Mutations in an antibody Fv directed at a bacterial Rrf2 family transcriptional regulator

Target sequence: MSTNSRFTVAIHILTLLAHGGGEQMTSEYIAGSVNTHPVVIRRLLALLRDARLVTSQVGVGGGWQLMRSPKGITLRDIYRAVEGGPLFPLHSNTPNPRCPVGSTIQSALTGHFEEAQLALEKNLERTTVADLVQEVGALAR

Starting heavy and light variable domains: VH: EVKLLESGGGLVQPGGSLKLSCAASGFTIGEEDMNWVRQAPGKGLEWIGEIIAGKTTPNYTPSLKDKFIISRDNAKNTLYLQMIKVRSEDTALYYCVREPPWLPLFESWGQGTLVTVSA VL: QAVVTQESALTTSPGETVTLTCRSSTGAVTDGNYANWVQEKPDHLFTGLIGGTSNRAPGVPARFSGSLIGDKAALTITGAQTEDEAIYFCALYFRRAYVFGGGTKLTVL

Backbone model:
């Protein structure tokens, strides 16, 4: 379970870009909407670009825009773009191999944690950025 | 130049099956959102479904979900519509429609292929 | 299922401004409904005009514009021309599906 807001802010960025009807936006404009520092936005945009969800143009009048239709961007796509590693990481140090629990506990947990990860990702596949634009528009009225 | 050419229409008996094709040129079909739309005689347009760029599972109009199967073959740059157990109300012109990948816009239309379901 | 409603027919004259509307049974139309406008001319010649509420397709004349007006999507033709006589369909996006309206027949006299 993540203790930071990277996933939520990434969702906000993409929903904002989709709401804007395909117009390019600067990281400063996006940071104003999110109410955070532009450097946080630029770091997330780089991750989203590496995942081929956004693209940028350089120069005067440049900015960021979607690279995929909002209908084709799921919350799972965003999660995979900005969250590194498993939901519940195992021990950083190898448990004591001479203890019956220590020698077996990581193997015993792997299947359970994989199931939890798959359930989370399956749930996140059900919602798109397009769905969020509609929900946000309905609420903001 | 983007071109969409539907084919495979014709006369089919009620209860039969038919597979329509849409050959695409001027773009890579797997990189675009592709749609099927139909127009029955004297009627308006009805959206059948779509297959989104990079995805394999189509979306359908809910009432049509069990009547049609949308698929594509990226190697042949071709979109398909499989029609299942056709009925007389499935008589229509069937259109292949392209949306650009970043904008939901029905930009490019084929000329349509006519399906006639005769008793 | 959502119902999308358009005027059945409108009449205008060359040079006049006319606005076609597109209403959703589920509530106000927003940018998240990605309103599309499609022109049908004889014989079943379809041309995409507008998508995503206001974005013109390449080659579509500037006299065609899309917007949201009140709770509806709108297609405005500023300075209508005789060749604009056609049937105009709107489509709205809902829950991973588009729904077309019934179409508006525009007559230019």
């Amino acid at each position: 379970m993540s203790t930071n807001s990277r996933f939520t802010v990434a969702i906000h960025i993409l929903t904002l870009l989709a709401h804007g009807g395909g117009e390019q936006m600067t990281s400063e404009y996006i940071a104003g909407s999110v109410n955070t520092h532009p450097v946080v936005i630029r770091r997330l945009l780089a991750l989203l670009r590496d995942a081929r969800l956004v693209t940028s143009q350089v120069g005067v009048g440049g900015g960021w825009q979607l690279m995929r239709s909002p209908k084709g961007i799921t919350l799972r796509d965003i999660y995979r773009a900005v969250e590194g590693g498993p939901l519940f990481p195992l021990h950083s140090n190898t448990p004591n191999p001479r203890c019956p629990v220590g020698s077996t506990i990581q193997s015993a947990l792997t299947g359970h944690f994989e199931e939890a990860q798959l359930a989370l990702e399956k749930n996140l596949e059900r919602t798109t950025v397009a769905d969020l634009v509609q929900e946000v528009g309905a609420l903001a009225r | 130049e983007v071109k969409l050419l539907e084919s495979g229409g014709g006369l089919v008996q009620p209860g039969g099956s038919l597979k329509l094709s849409c050959a695409a040129s001027g773009f890579t079909i797997g990189e675009e959102d592709m749609n099927w739309v139909r127009q029955a005689p004297g009627k308006g347009l009805e959206w059948i479904g779509e297959i989104i760029a990079g995805k394999t599972t189509p979306n359908y109009t809910p009432s049509l979900k069990d009547k049609f199967i949308i698929s594509r073959d990226n190697a042949k740059n071709t979109l398909y519509l499989q029609m299942i157990k056709v009925r007389s109300e499935d008589t229509a012109l069937y259109y292949c429609v392209r949306e650009p990948p970043w904008l939901p816009l029905f930009e490019s239309w084929g000329q349509g292929t006519l399906v006639t379901v005769s008793a | 299922q959502a119902v999308v409603t358009q005027e059945s027919a409108l009449t205008t004259s060359p040079g006049e401004t006319v606005t076609l509307t597109c209403r959703s049974s589920t509530g106000a139309v927003t940018d998240g409904n990605y309103a599309n406008w499609v022109q049908e001319k004889p014989d079943h010649l379809f041309t995409g005009l507008i998508g995503g509420t206001s974005n013109r397709a390449p080659g579509v004349p500037a006299r065609f514009s899309g917007s949201l007006i009140g709770d509806k999507a709108a297609l405005t033709i500023t300075g209508a021309q005789t060749e604009d006589e056609a049937i105009y369909f709107c489509a709205l996006y809902f829950r991973r599906a588009y729904v077309f309206g019934g179409g508006t027949k525009l007559t230019v006299l």

The starting interface centred on target Lys71, which formed salt bridges with heavy Glu50 and Glu99 and also contacted heavy Ile52 and Pro104 and light Tyr93 and Tyr98. The light chain additionally met the target around Ala130 and Gln134. Numbering is sequential within each chain, residues not labelled heavy or light are the target's, and the template is the best design so far. All structures and outcomes were computed, not measured.

Trial 1. Light Phe94, which grazed Gln134, was mutated to Val, and light Tyr98, hydrogen-bonded to Lys71, to Arg. The pair was predicted to be an affinity-reducing change. No reliable pose emerged, possibly because the arginine brought positive charge next to Lys71.

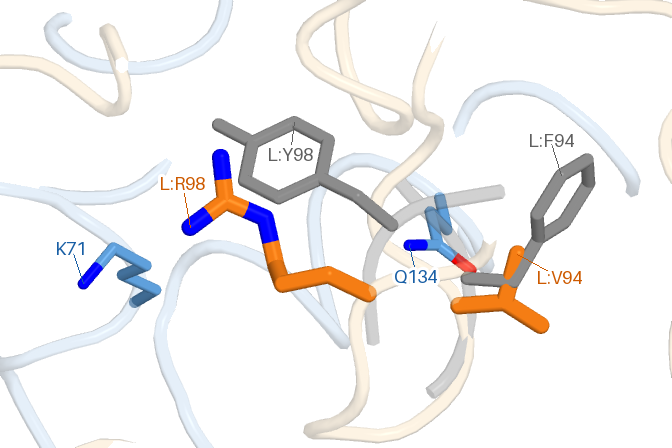
Light Tyr98 to Arg and Phe94 to Val near Lys71 and Gln134, with old side chains gray, new ones orange and target residues blue. In every panel, a dashed line is a polar contact in that particular model; the text goes by what most predictions agree on, which may be fewer bonds.

Trial 2. The mutations were heavy Ile52 to Arg and light Asn33 to Val. The isoleucine had packed against Lys71, and the asparagine had brushed Gln134. Computed binding strength was lower than for the template. The placement was uncertain, but repulsion from Lys71 was again plausible.

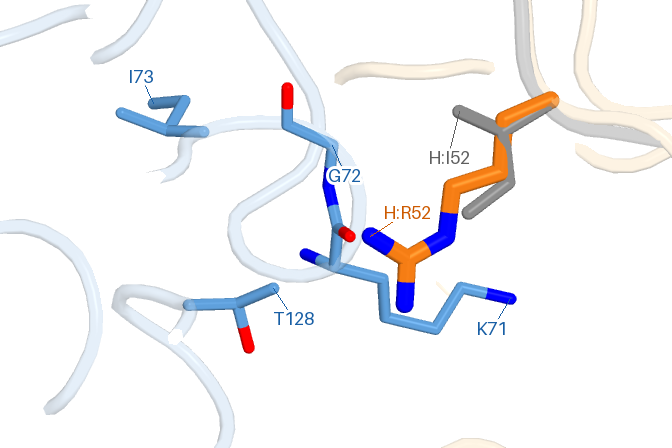
Heavy Ile52 to Arg, overlaid on the template pose, near Lys71 and Gly72.

Trial 3. Heavy Asp33, in slight contact with Ser69 and Lys71, became Gln, and light Asn33, at the edge of Gln134, became Thr. Versus the template, the variant was predicted to bind worse. Its contacts could not be assigned, though losing a carboxylate near Lys71 may have contributed.

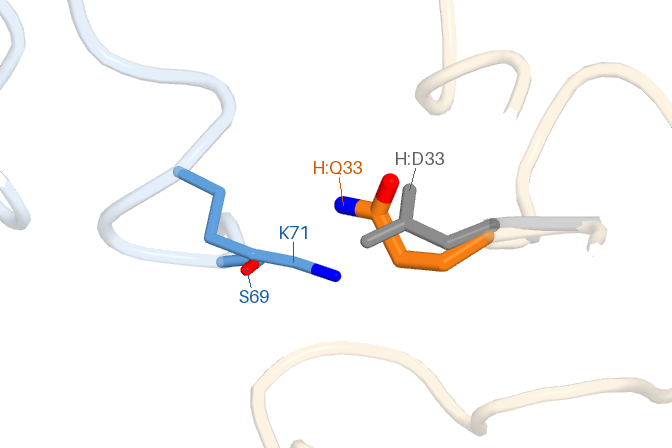
Heavy Asp33 to Gln, overlaid on the template pose, near Ser69 and Lys71.

Trial 4. Heavy Ile52, resting on Lys71, was mutated to Asn, and light Asn55, which skimmed Gly21, to Lys. Once these mutations were made, the modelled interaction was greatly strengthened, and the variant became the template. Heavy Asn52 packed against Gly72, and light Lys55 formed a salt bridge with Glu23. New salt bridges also joined heavy Asp33 to Lys71 and heavy Glu31 to Arg52, and heavy Pro101 gained a backbone hydrogen bond with Arg68, while light Tyr98 lost its bond to Lys71. The polar asparagine may have let Lys71 settle among three carboxylates, although neither mutation was tested alone.

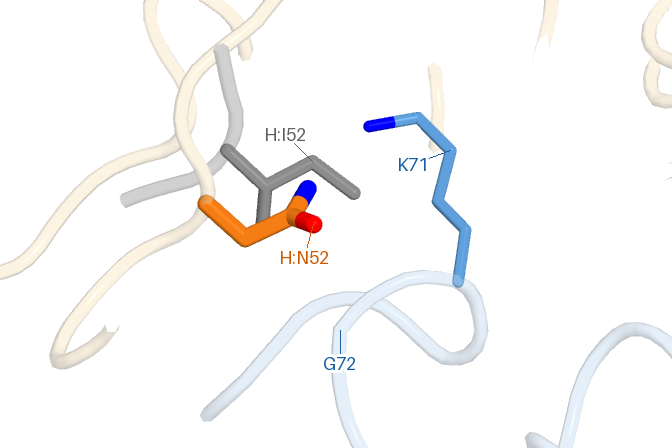
Heavy Ile52 to Asn beside Lys71 and Gly72.

Trial 5. Heavy Asp33 to Glu and heavy Glu50 to Gln altered two salt-bridge partners of Lys71. They were combined with light Tyr93 to Phe, at a residue that packed on Lys71 and bonded to Gln134 through its backbone. The prediction was a large reduction in binding. No dependable pose was found. Lengthening one acid and neutralizing another probably disturbed the charge pairing around the lysine.

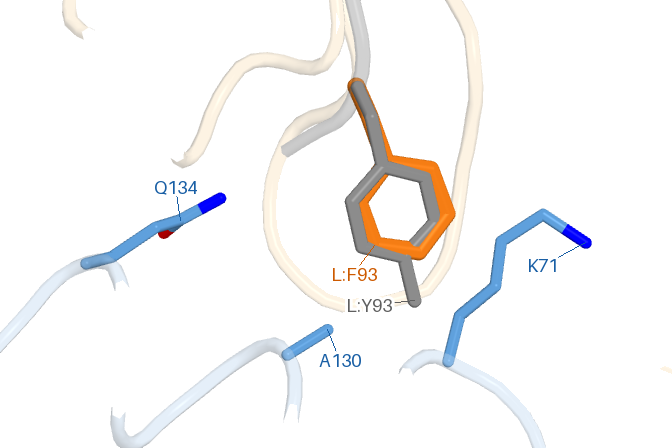
Light Tyr93 to Phe, overlaid on the template pose, near Lys71, Ala130 and Gln134.

Trial 6. Heavy Asn52, against Gly72, was returned to Ile, and light Phe94, marginal to Gln134, became Ala. Light Arg96, hydrogen-bonded to the backbone of Glu125 and Arg126, became Lys. Per the model, the combination probably lowered affinity substantially. Light Lys96 kept only the Arg126 bond but paired with Asp131, and light Ala94 made no stable contact. Heavy Ile52 again lay on Lys71, while the links from heavy Glu31 to Arg52, heavy Pro101 to Arg68 and light Gly32 to Gln134 disappeared. This partial reversal of trial 4 was consistent with a preference for Asn at heavy position 52.

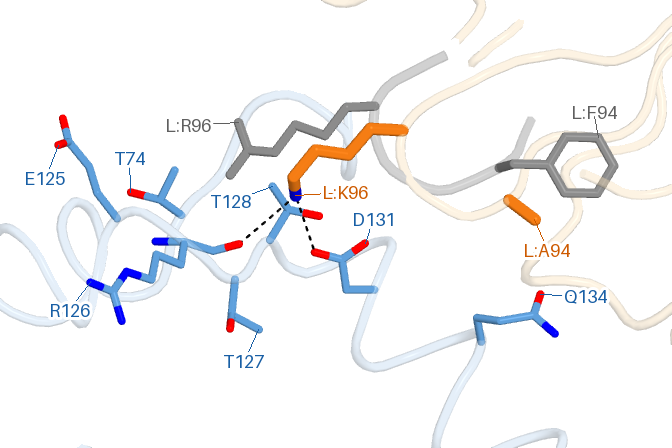
Light Arg96 to Lys and Phe94 to Ala near Glu125, Arg126, Asp131 and Gln134.

Trial 7. Heavy Trp102, packed on Leu66, was mutated to Asn, and heavy Leu103, packed on Gly21, to Val. Light Tyr93, contacting Lys71 and Gln134, was mutated to Trp. The set was predicted to be an affinity-enhancing change and was carried forward. Heavy Asn102 still met Leu66, heavy Val103 only grazed Gly21, and light Trp93 kept both contacts. The salt bridge from light Lys55 to Glu23 was lost, suggesting that it was dispensable. The contacts did not explain the gain.

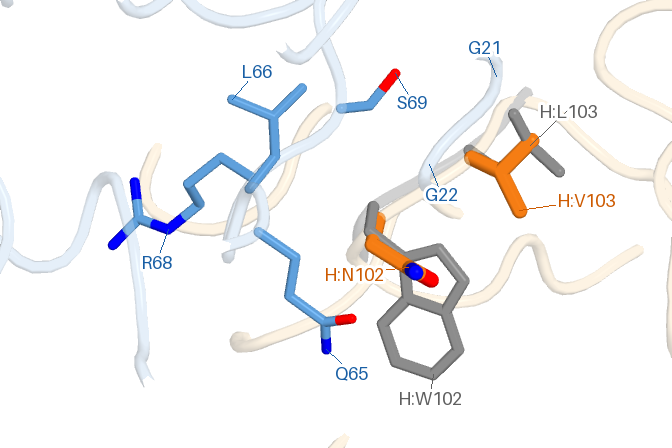
Heavy Trp102 to Asn and Leu103 to Val near Gly21, Gln65 and Leu66.

Trial 8. Light Gly52, which brushed Gly21, became Arg, and light Arg95, salt-bridged to Asp131, became Leu. Predicted binding strength was far lower than for the template. Light Arg52 packed on Gly21 and bonded to the His19 backbone, while light Leu95 made only faint contact with Asp131 and Gln134. Light Arg96 took over the salt bridge, but heavy Pro104 left Pro70 and Lys71, suggesting that peripheral contacts came at the expense of central packing.

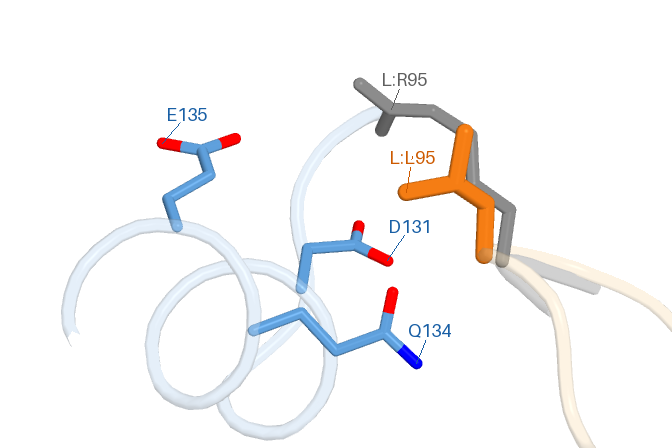
Light Arg95 to Leu near Asp131, Gln134 and Glu135.

Trial 9. Heavy Gly54, which had no persistent contact, was mutated to Pro, and light Tyr34, packed on Pro70 and Ala130, to Phe. Versus the template, the variant was expected to bind better, and it replaced the template. Heavy Pro54 packed against Arg68, light Phe34 kept both contacts, and heavy Val103 regained Gly21. However, heavy Glu31 lost its bridge to Arg52, and heavy Lys55 approached the like-charged Arg68. Proline may have stiffened its loop, and phenylalanine may have suited the nonpolar patch, but their contributions were not separated.

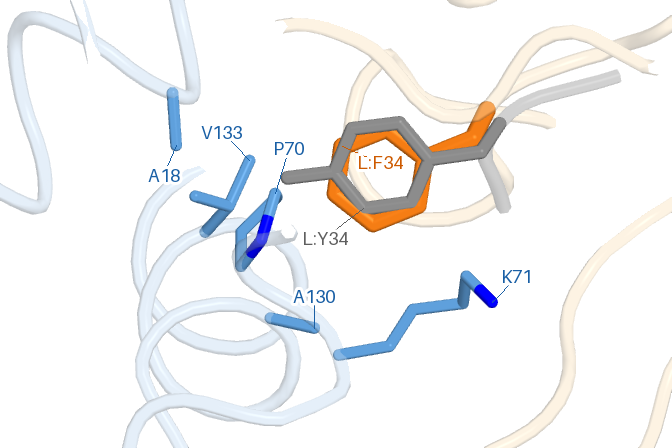
Light Tyr34 to Phe near Ala18, Pro70 and Ala130.

Trial 10. Heavy Asp33, hydrogen-bonded to Ser69 and salt-bridged to Lys71, became Tyr, and light Tyr98, packed on Lys71, became Leu. With these mutations, the modelled interaction was severely undermined. The pose was unresolved, probably because the lysine lost both an acidic partner and an aromatic neighbour.

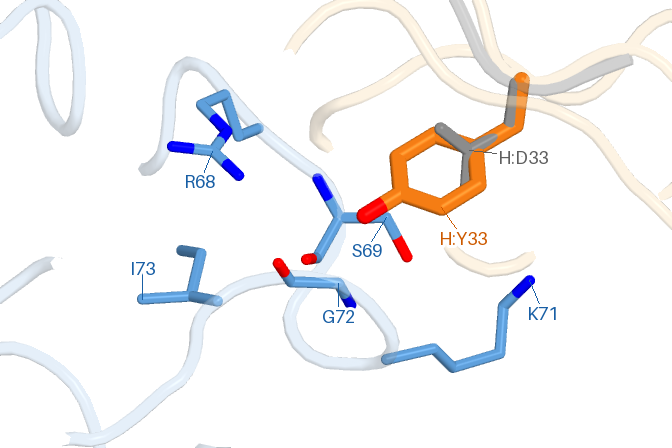
Heavy Asp33 to Tyr, overlaid on the template pose, near Ser69 and Lys71.

Trial 11. Heavy Ile29, without a lasting contact, was mutated to Phe, and light Asp31, which grazed His19 and Val133, to Asn. The prediction was little change in binding, and the template was retained. Heavy Phe29 made no lasting contact either, whereas light Asn31 packed on His19 and hydrogen-bonded to it. Heavy Glu31 recovered its bridge to Arg52, and heavy Lys55 moved away from Arg68, but heavy Asn52 and Lys55 both lost Gly72. Gains and losses appeared to cancel.

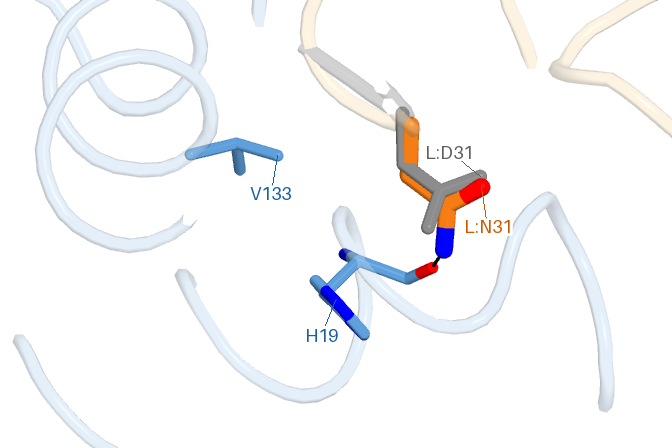
Light Asp31 to Asn beside His19 and Val133.

Trial 12. Heavy Lys55, which lay near Arg68, bonded to the Gly72 backbone and paired with Asp77, became Leu. Light Asp31 to Phe and light Gly32 to Ile altered residues that skimmed Val133 and its surroundings. Per the model, the set probably lowered affinity sharply. No trustworthy pose resulted. Loss of the Asp77 pairing or crowding in the light-chain loop may have outweighed any relief of repulsion from Arg68.

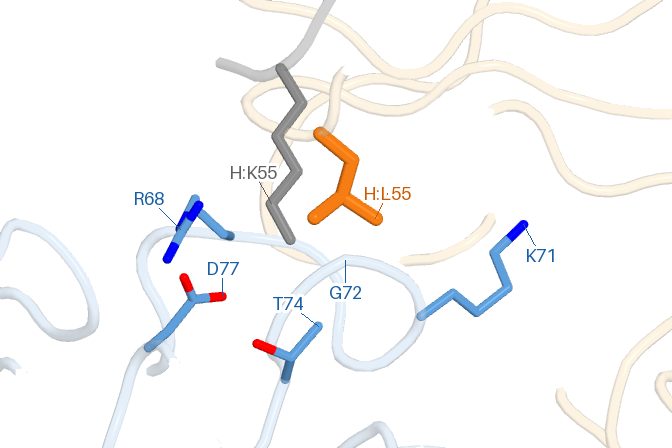
Heavy Lys55 to Leu near Arg68, Gly72 and Asp77.

Trial 13. Heavy Glu99, salt-bridged to Lys71, was mutated to Gln, and light Asp31, marginal to His19 and Val133, to Thr. The pair was predicted to be a strongly affinity-reducing change. The binder could not be placed reliably. Because light position 31 had tolerated losing its charge in trial 11, neutralizing heavy Glu99 was the likelier cause.

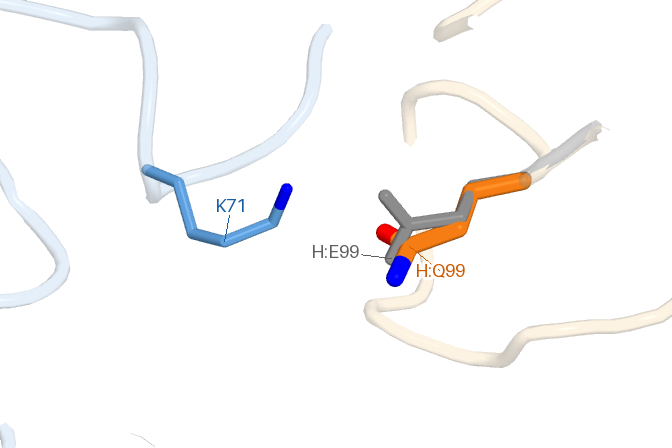
Heavy Glu99 to Gln, overlaid on the template pose, beside Lys71.

Trial 14. Heavy Glu99, paired with Lys71, became Trp. Heavy Asn102, now only brushing Gly22, Gln65 and Leu66, became Met, and light Thr30, which grazed Gln134, became Leu. Computed binding strength was far lower than for the template. The pose was again indeterminate, and loss of the glutamate's charge offered an explanation shared with trial 13.

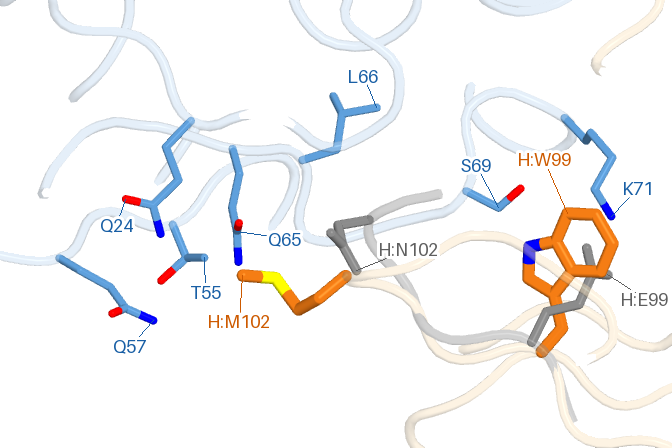
Heavy Asn102 to Met and Glu99 to Trp, overlaid on the template pose, near Gln65, Leu66 and Lys71.

The best design overall came from trial 9 and was predicted to bind far better than the start, with moderate confidence in its interface. It carried heavy Ile52 to Asn, Gly54 to Pro, Trp102 to Asn and Leu103 to Val, and light Tyr34 to Phe, Asn55 to Lys and Tyr93 to Trp.

Final sequences: VH: EVKLLESGGGLVQPGGSLKLSCAASGFTIGEEDMNWVRQAPGKGLEWIGEINAPKTTPNYTPSLKDKFIISRDNAKNTLYLQMIKVRSEDTALYYCVREPPNVPLFESWGQGTLVTVSA VL: QAVVTQESALTTSPGETVTLTCRSSTGAVTDGNFANWVQEKPDHLFTGLIGGTSKRAPGVPARFSGSLIGDKAALTITGAQTEDEAIYFCALWFRRAYVFGGGTKLTVL

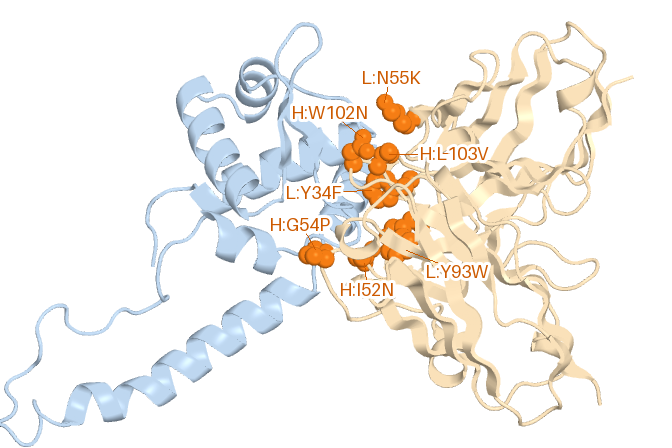
The final complex, with the target pale blue, the binder pale orange and side chains differing from the start as orange spheres.

Although mutations were only ever tested in groups, the predictions favored surrounding Lys71 with three acids (heavy Asp33, Glu50 and Glu99) and three ring-bearing residues (heavy Pro104, light Trp93 and light Tyr98). The neighbouring surface suited compact side chains, with heavy Asn52 on Gly72, heavy Pro54 on Arg68 and heavy Pro101 bonded to the Ser69 backbone, while Pro70 and Ala130 suited the nonpolar light Phe34. At the rim, the favored design paired heavy Lys55 with Asp77, light Arg95 with Asp131 and light Asp71 with Arg141. The predictions argued against neutralizing or resizing the central acids, placing arginine beside Lys71, replacing the rim's basic residues with leucine, or trading central packing for peripheral contacts.